# Tuning a nanobody against a Knr4/Smi1-like protein

The target is a Knr4/Smi1-like domain-containing protein from Acinetobacter.

Target sequence: MIKFPKLQDFQYVSEFQHWFASIENQWVDVLIPNEYAEIFPEQQFDFLKLAEPLVTDLVQFGEQYIQQFSALDLSNGELNSIRYHAFNHISCIELCYIFEQDPNFLWSVAFEQNPQKGDRLDVGCSSLDYGYNAIILHREPI

Starting nanobody, numbered sequentially along the chain: QVQLVESGGGLVQVGGSLRLSCVVSGSIGDRTVMGWYRQAPGKRREMVADIDSSGSTNYAGSVKGRFTISRDNAKKTSYLQMNNVKPEDTGVYYCRLFGRANYWGQGTQVTVSS

Structure prediction before any mutation:
């Protein structure tokens, strides 16, 4: 079970304008962008914490989602980070992976919380069983 | 793949000096932050120092004035110069790379003895 860091564990990294903390007992970081070093982004953290009971399932689903829509034969993705992401004022939890078959790229899936809105069918998947929908798939150079 | 390898740890006497190195293998982007963190038994990992690609540094209050971080971009290496070490500096020292992806090294033990 993945257990998120506590609010007091977060540290600011000014070069990237984000707060980060490592997941306890793992080398995976939680990242929250924020331009202000003096103000911890508590609302964004609370949003991410809502996913904590389901994050293991989301990690598995996110990997399968990438594998389904990738042109590459990807397997055994390693979770690198969990990020808060805002897209058009929609809060998302973004899961970022590195695959040994594509090691110079970061693959990420952003999920919106969608308890009662329609599915985002344009990304080819619904995760209504988890209350989250995948809405963005990225592959970016590291 | 990107890998971080620490070296230079070991036993050092109180008041002594030690230099840690972290070499990054693989491609790193133009904009990165290299850092050092440490963990004593039973404690959380804590930031020690970091340095961005422009050479700007940050230090934990407990090491400021005693430790110096530097980086050599051509060698893809960061260094932590530890001077005037104290018993509370004992722990496993981890290097870290912030970039588009984030990486941790395996750690190197520093033990400060009297």
């Amino acid at each position: 079970m993945i257990k998120f860091p506590k609010l007091q564990d977060f540290q600011y990294v000014s070069e990237f304008q984000h707060w980060f903390a490592s997941i306890e007992n793992q080398w995976v970081d939680v990242l929250i962008p924020n331009e202000y070093a003096e103000i911890f982004p508590e609302q964004q953290f609370d949003f991410l914490k809502l996913a904590e009971p389901l994050v293991t399932d989301l990690v598995q689903f996110g990997e399968q989602y990438i594998q389904q829509f990738s042109a590459l034969d990807l397997s055994n993705g390693e979770l690198n980070s969990i990020r808060y992401h805002a897209f058009n004022h929609i809060s998302c939890i973004e899961l970022c992976y590195i695959f040994e078959q594509d090691p110079n790229f970061l693959w990420s899936v952003a999920f919106e919380q969608n308890p009662q809105k329609g599915d985002r069918l344009d990304v080819g998947c619904s995760s209504l069983d988890y209350g989250y929908n995948a809405i963005i798939l990225h592959r970016e150079p590291i | 793949q990107v890998q971080l390898v620490e070296s230079g740890g070991g036993l050092v006497q109180v008041g002594g000096s030690l230099r840690l190195s972290c070499v990054v293998s693989g491609s790193i982007g133009d904009r990165t932050v290299m850092g050092w963190y440490r963990q004593a038994p039973g404690k959380r990992r804590e930031m020690v120092a970091d340095i961005d690609s422009s050479g700007s540094t940050n230090y934990a209050g407990s090491v400021k004035g005693r430790f110096t971080i530097s980086r050599d971009n051509a060698k893809k290496t960061s260094y932590l110069q530890m001077n005037n070490v104290k018993p509370e500096d004992t722990g496993v020292y981890y290097c870290r790379l912030f970039g588009r992806a984030n990486y941790w090294g395996q750690g190197t033990q520093v033990t400060v003895s009297s």

All structures and binding outcomes here are computed rather than measured.

## CDR3 and its neighbors in CDR1

The first mutant combines Phe98Ser, Arg100Trp and Ala101Asn in CDR3, and its predicted affinity is far lower. In the starting nanobody, Phe98 rests against target Val13, Phe16 and Phe20, Arg100 forms a salt bridge with target Glu140, and Ala101 meets target Ile142. The mutant cannot be placed reliably on the target, and no single change can be blamed. The starting design remains the template for further changes.

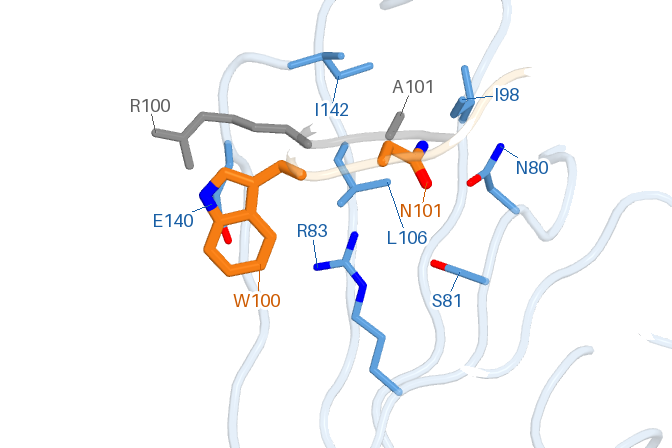
Arg100Trp and Ala101Asn near target Arg83, Glu140 and Ile142, with old side chains in gray, new ones in orange and target residues in blue. Each close-up shows one of several predicted models, with close polar atoms joined by dashes; the discussion ignores those that don't recur across predictions.

Pairing Arg31His in CDR1 with Ala101Gly is predicted to be strongly deleterious. The template's Arg31 makes a salt bridge with target Glu15 and a hydrogen bond to its backbone. Histidine is shorter and mostly uncharged, while glycine lacks the methyl group that meets target Ile142. Either loss could matter, but the modelled complex is too uncertain to tell.

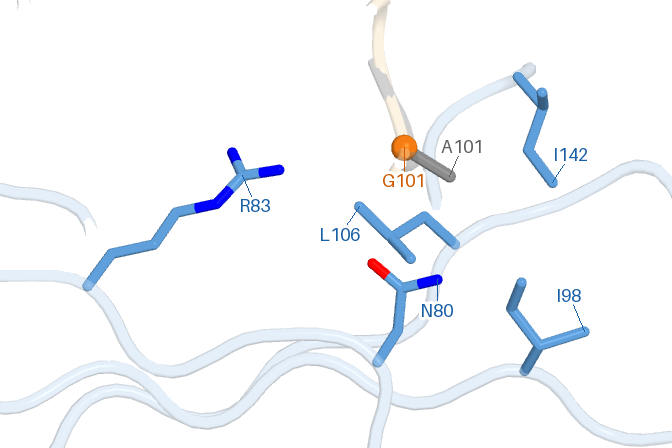
Ala101Gly near target Asn80, Leu106 and Ile142.

With Arg96Lys alone, at the base of CDR3, predicted binding is improved. Lysine keeps both the salt bridge to target Asp29 and the packing against target Phe20. Nearby, new hydrogen bonds join binder Tyr37 to target Gln11 and binder Asn102 to target Asp29, perhaps because the slimmer side chain lets its neighbors settle. Lys96 enters the template.

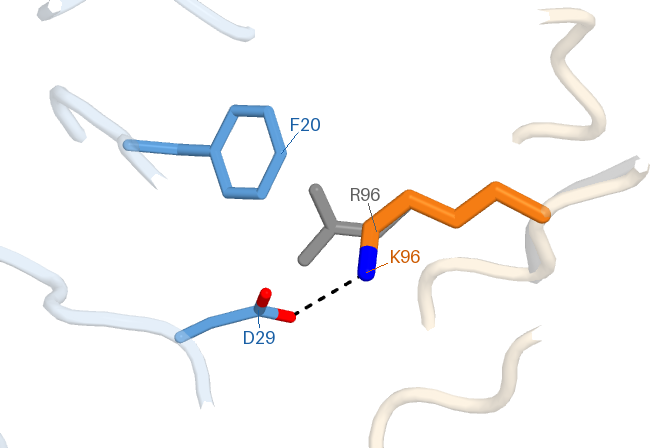
Arg96Lys beside target Phe20 and Asp29.

Ala101Thr is computed to be highly unfavorable. Threonine hydrogen-bonds to target Asn80 and touches target Leu106, but gives up alanine's contact with target Ile142. Binder Arg31 also loses its bond to the target Glu15 backbone. The hydroxyl may draw the loop into a poorer position, so a new hydrogen bond need not be a net gain.

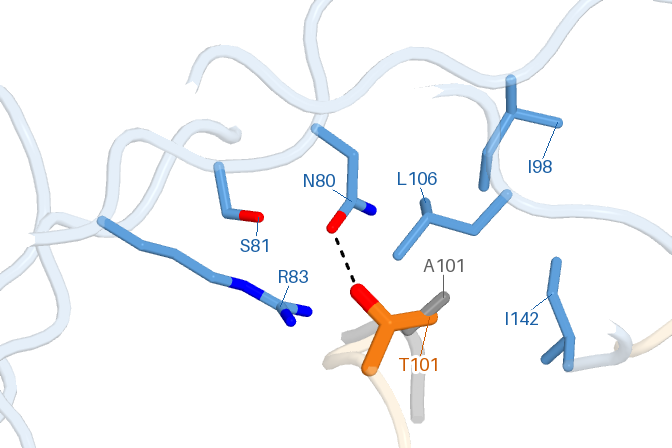
Ala101Thr among target Asn80, Leu106 and Ile142.

Phe98Tyr is predicted to be neutral. The ring still lies against target Val13 and Phe16, trades target Phe20 for target Leu31, and adds a hydrogen bond to target His18. Binder Lys96 loses its own contact with target Phe20. Gains and losses appear to cancel, and the template keeps Phe98.

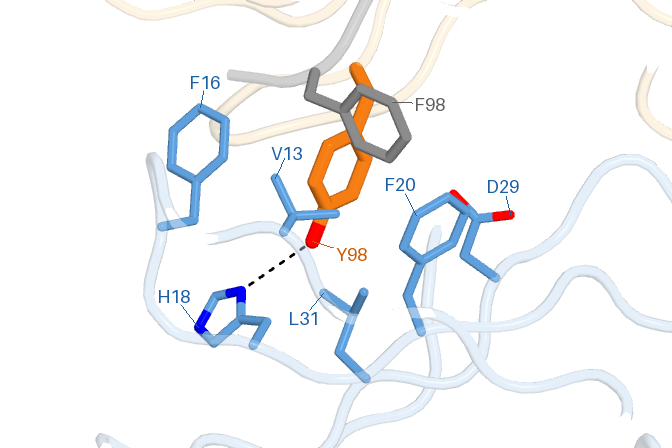
Phe98Tyr with target Val13, Phe16, His18, Phe20 and Leu31.

Gly29Phe in CDR1, together with Gly99Ile in CDR3, sharply reduces predicted binding. Binder Gly29 only grazes target Ile142, as Gly99 does target Phe16, and the mutant yields no dependable binding arrangement. Glycine allows tight turns and close approaches, either of which a bulky replacement might prevent.

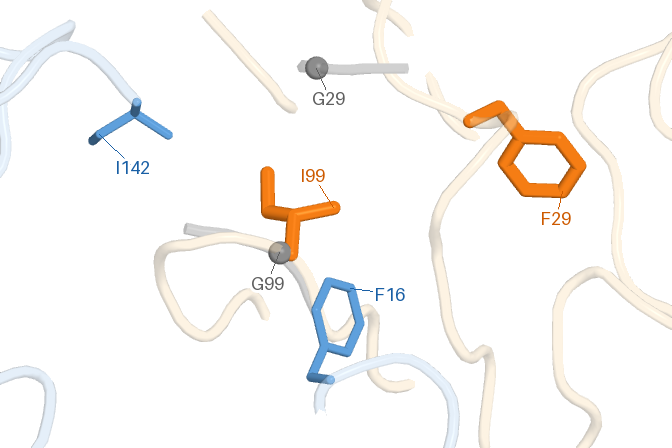
Gly99Ile and Gly29Phe with target Phe16 and Ile142.

For Lys96Tyr with Ala101Tyr, predicted affinity is much lower. The first change removes the charge that pairs with target Asp29, and the second puts a large ring where a methyl group meets target Ile142. Both are plausible causes, although the mutant's own contacts cannot be assigned with confidence.

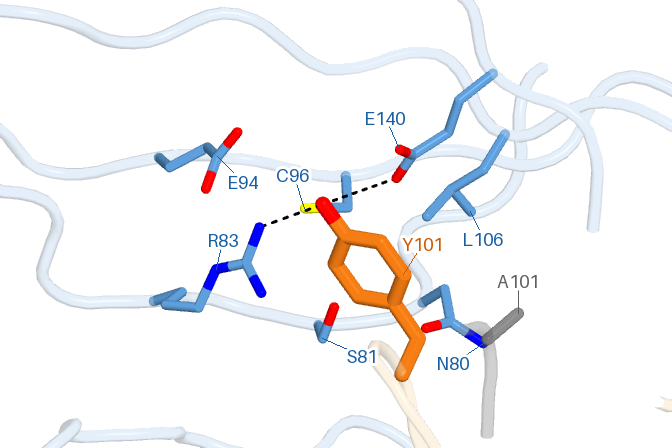
Ala101Tyr near target Asn80, Arg83, Leu106 and Glu140.

Phe98Ala plus Arg100Lys leaves predicted binding essentially unchanged. Ala98 reaches only target Phe16. Lys100 keeps the backbone hydrogen bond to target Arg83 and the contact with target Ile142, but loses the salt bridge to target Glu140. Neither that bridge nor the aromatic ring seems essential here. The template stays as it is.

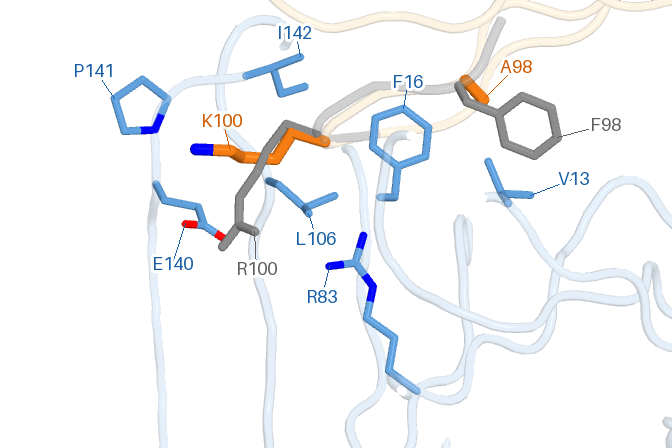
Arg100Lys and Phe98Ala with target Phe16, Arg83, Glu140 and Ile142.

## Around target Glu15, Phe16 and Phe20

The next mutant carries Thr32Ile in CDR1, Ser54Lys in CDR2 and Phe98Ile in CDR3, a combination predicted to be beneficial. Binder Ile98 keeps nonpolar contact with target Phe16 and Phe20 while letting go of target Val13. Ile32 only brushes the target, and position 54 has no lasting contact before or after. Binder Ser53 gains hydrogen bonds to target Glu15, which may outweigh the lost contact between binder Tyr37 and target Phe20. The credit cannot be divided, and all three changes join the template.

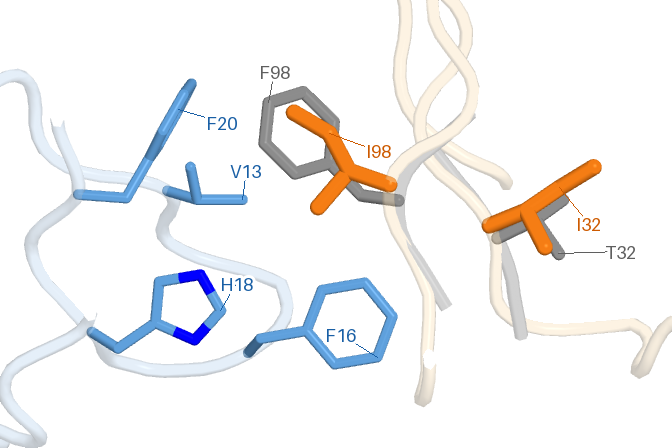
Phe98Ile and Thr32Ile with target Val13, Phe16 and Phe20.

Gly29Leu and Val33Leu, both in CDR1, are together computed to be unfavorable. Leu29 finds no stable partner, while Leu33 contacts target Val13 in place of Glu15 and Phe16. Binder Arg31 loses its bond to the target Glu15 backbone and its contact with target Phe16, suggesting that the added bulk displaces the loop.

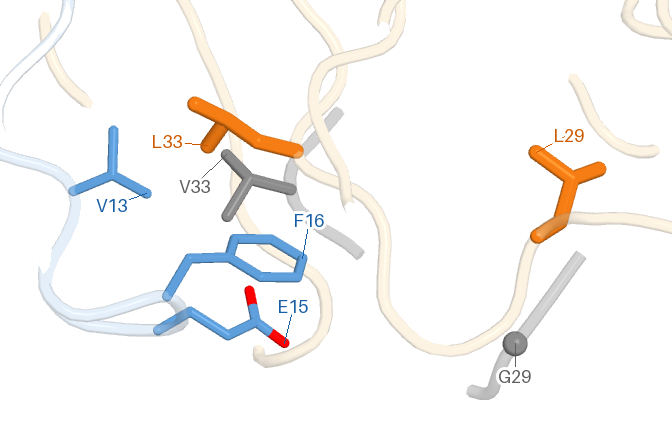
Val33Leu and Gly29Leu with target Val13, Glu15 and Phe16.

Lys96Arg restores the original residue and is predicted to be neutral. Either side chain forms the salt bridge to target Asp29. Lysine's earlier advantage therefore seems to depend on the surrounding sequence, with positive charge the common feature. The template retains Lys96.

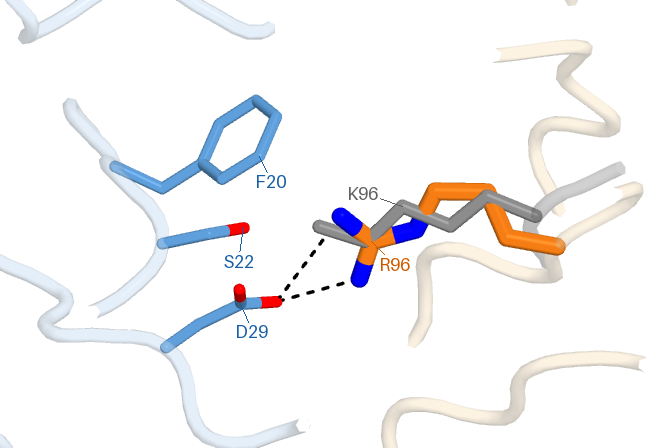
Lys96Arg beside target Phe20, Ser22 and Asp29.

## The Leu106 and Ile142 patch and the Glu15 loop of the target

With Ile32Val and Ala101Val, predicted affinity is higher. Position 32 still only skims target Glu15 and Phe16. Val101 keeps target Ile142 and also reaches target Leu106, while binder Asn102 gains hydrogen bonds to target Asn80 and binder Arg100 bonds to the backbone of target Pro141. Valine resembles threonine in shape but has a methyl in place of the hydroxyl, which probably suits this nonpolar patch, though its effect is not isolated. Both changes are carried forward.

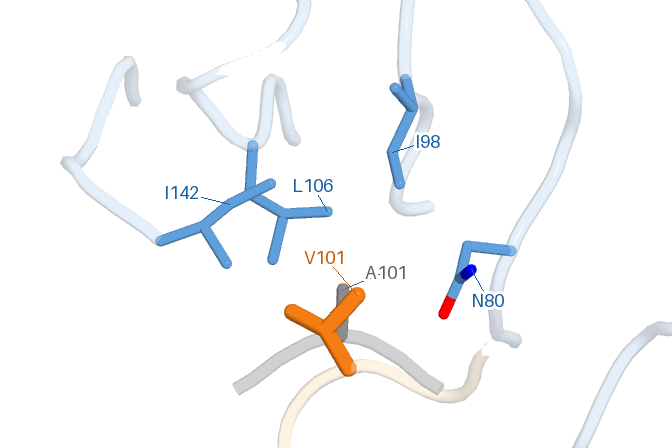
Ala101Val among target Asn80, Leu106 and Ile142.

Arg31Ser with Val32Ser greatly reduces predicted binding. The template's Arg31 lies along target Glu15 and bonds to its backbone, whereas Ser31 touches target Phe16 instead. Ser32 makes a backbone hydrogen bond to target Glu15, apparently too little compensation. In CDR3, Asn102 also loses its newly gained bonds to target Asn80.

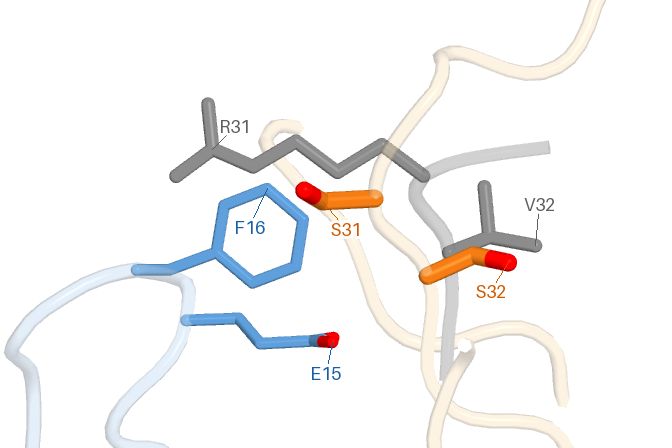
Arg31Ser and Val32Ser beside target Glu15 and Phe16.

On its own, Arg31Leu is predicted to be deleterious. Leucine settles against target Phe16, but its side chain cannot hydrogen-bond to the target Glu15 backbone, and the same bonds between binder Asn102 and target Asn80 disappear. This single change suggests that a long, positively charged hydrogen-bond donor suits the site better than a purely nonpolar group.

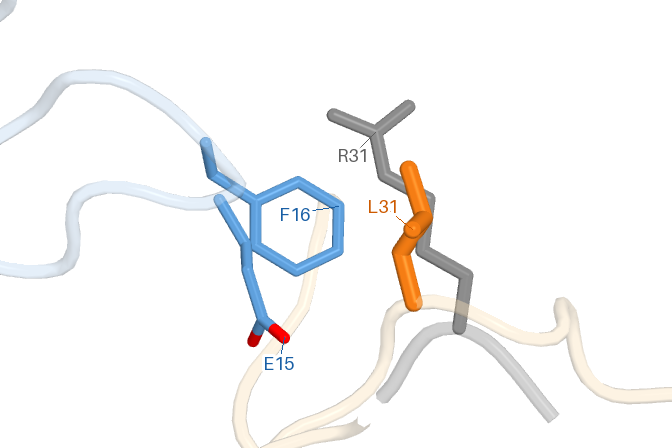
Arg31Leu beside target Glu15 and Phe16.

Ile98Phe and Val101Ala return two CDR3 positions to their starting residues, and predicted affinity is lower. Phe98 adds contact with target Phe16, and binder Tyr37 and Lys96 regain target Phe20. However, Ala101 no longer reaches target Leu106, and binder Asn102 loses its extra bonds to target Asn80. Those losses appear to outweigh the recovered packing, so the template keeps Ile98 and Val101.

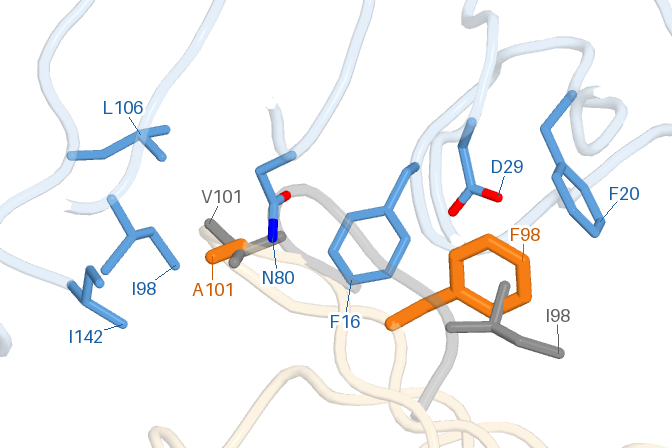
Val101Ala and Ile98Phe with target Phe16, Phe20, Asn80, Leu106 and Ile142.

## The whole interface

The best design carries Thr32Val, Ser54Lys, Arg96Lys, Phe98Ile and Ala101Val. Its predicted binding is far better than that of the starting nanobody, and its interface is modelled with confidence.

Final sequence: QVQLVESGGGLVQVGGSLRLSCVVSGSIGDRVVMGWYRQAPGKRREMVADIDSKGSTNYAGSVKGRFTISRDNAKKTSYLQMNNVKPEDTGVYYCKLIGRVNYWGQGTQVTVSS

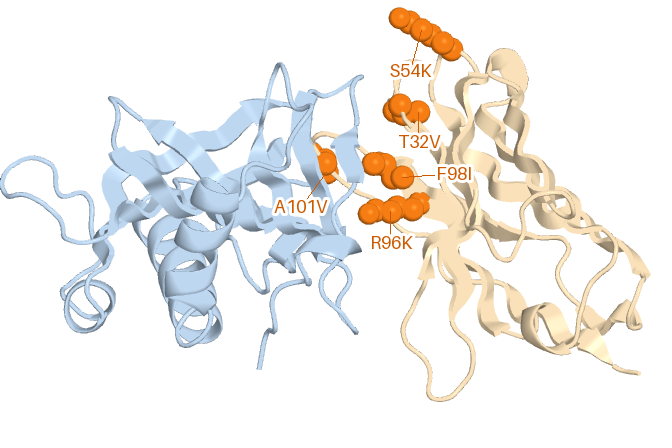
The final complex, with the target in pale blue, the binder in pale orange and side chains that differ from the start as orange spheres.

The predictions favor a binder that holds target Glu15 with arginine at position 31 and a small hydrogen-bonding residue, serine, at 53. In CDR3 they favor a positive charge at 96 facing target Asp29, and a compact nonpolar side chain such as valine at 101 against target Leu106 and Ile142. Position 98 is more tolerant, with isoleucine against target Phe20 in the best design. Binder Arg100 and Asn102 supply hydrogen bonds to target Arg83 and Asn80. The framework contributes too, though it is never varied: Arg44 pairs with target Asp9, while Arg45, Tyr94 and Trp104 gather around target Trp27.

The predictions argue against replacing binder Arg31 or placing threonine at 101. Less certainly, since these changes appear only in combinations, they also disfavor extra bulk at 29, 33 and 99, loss of the charge at 96, and glycine, asparagine or tyrosine at 101.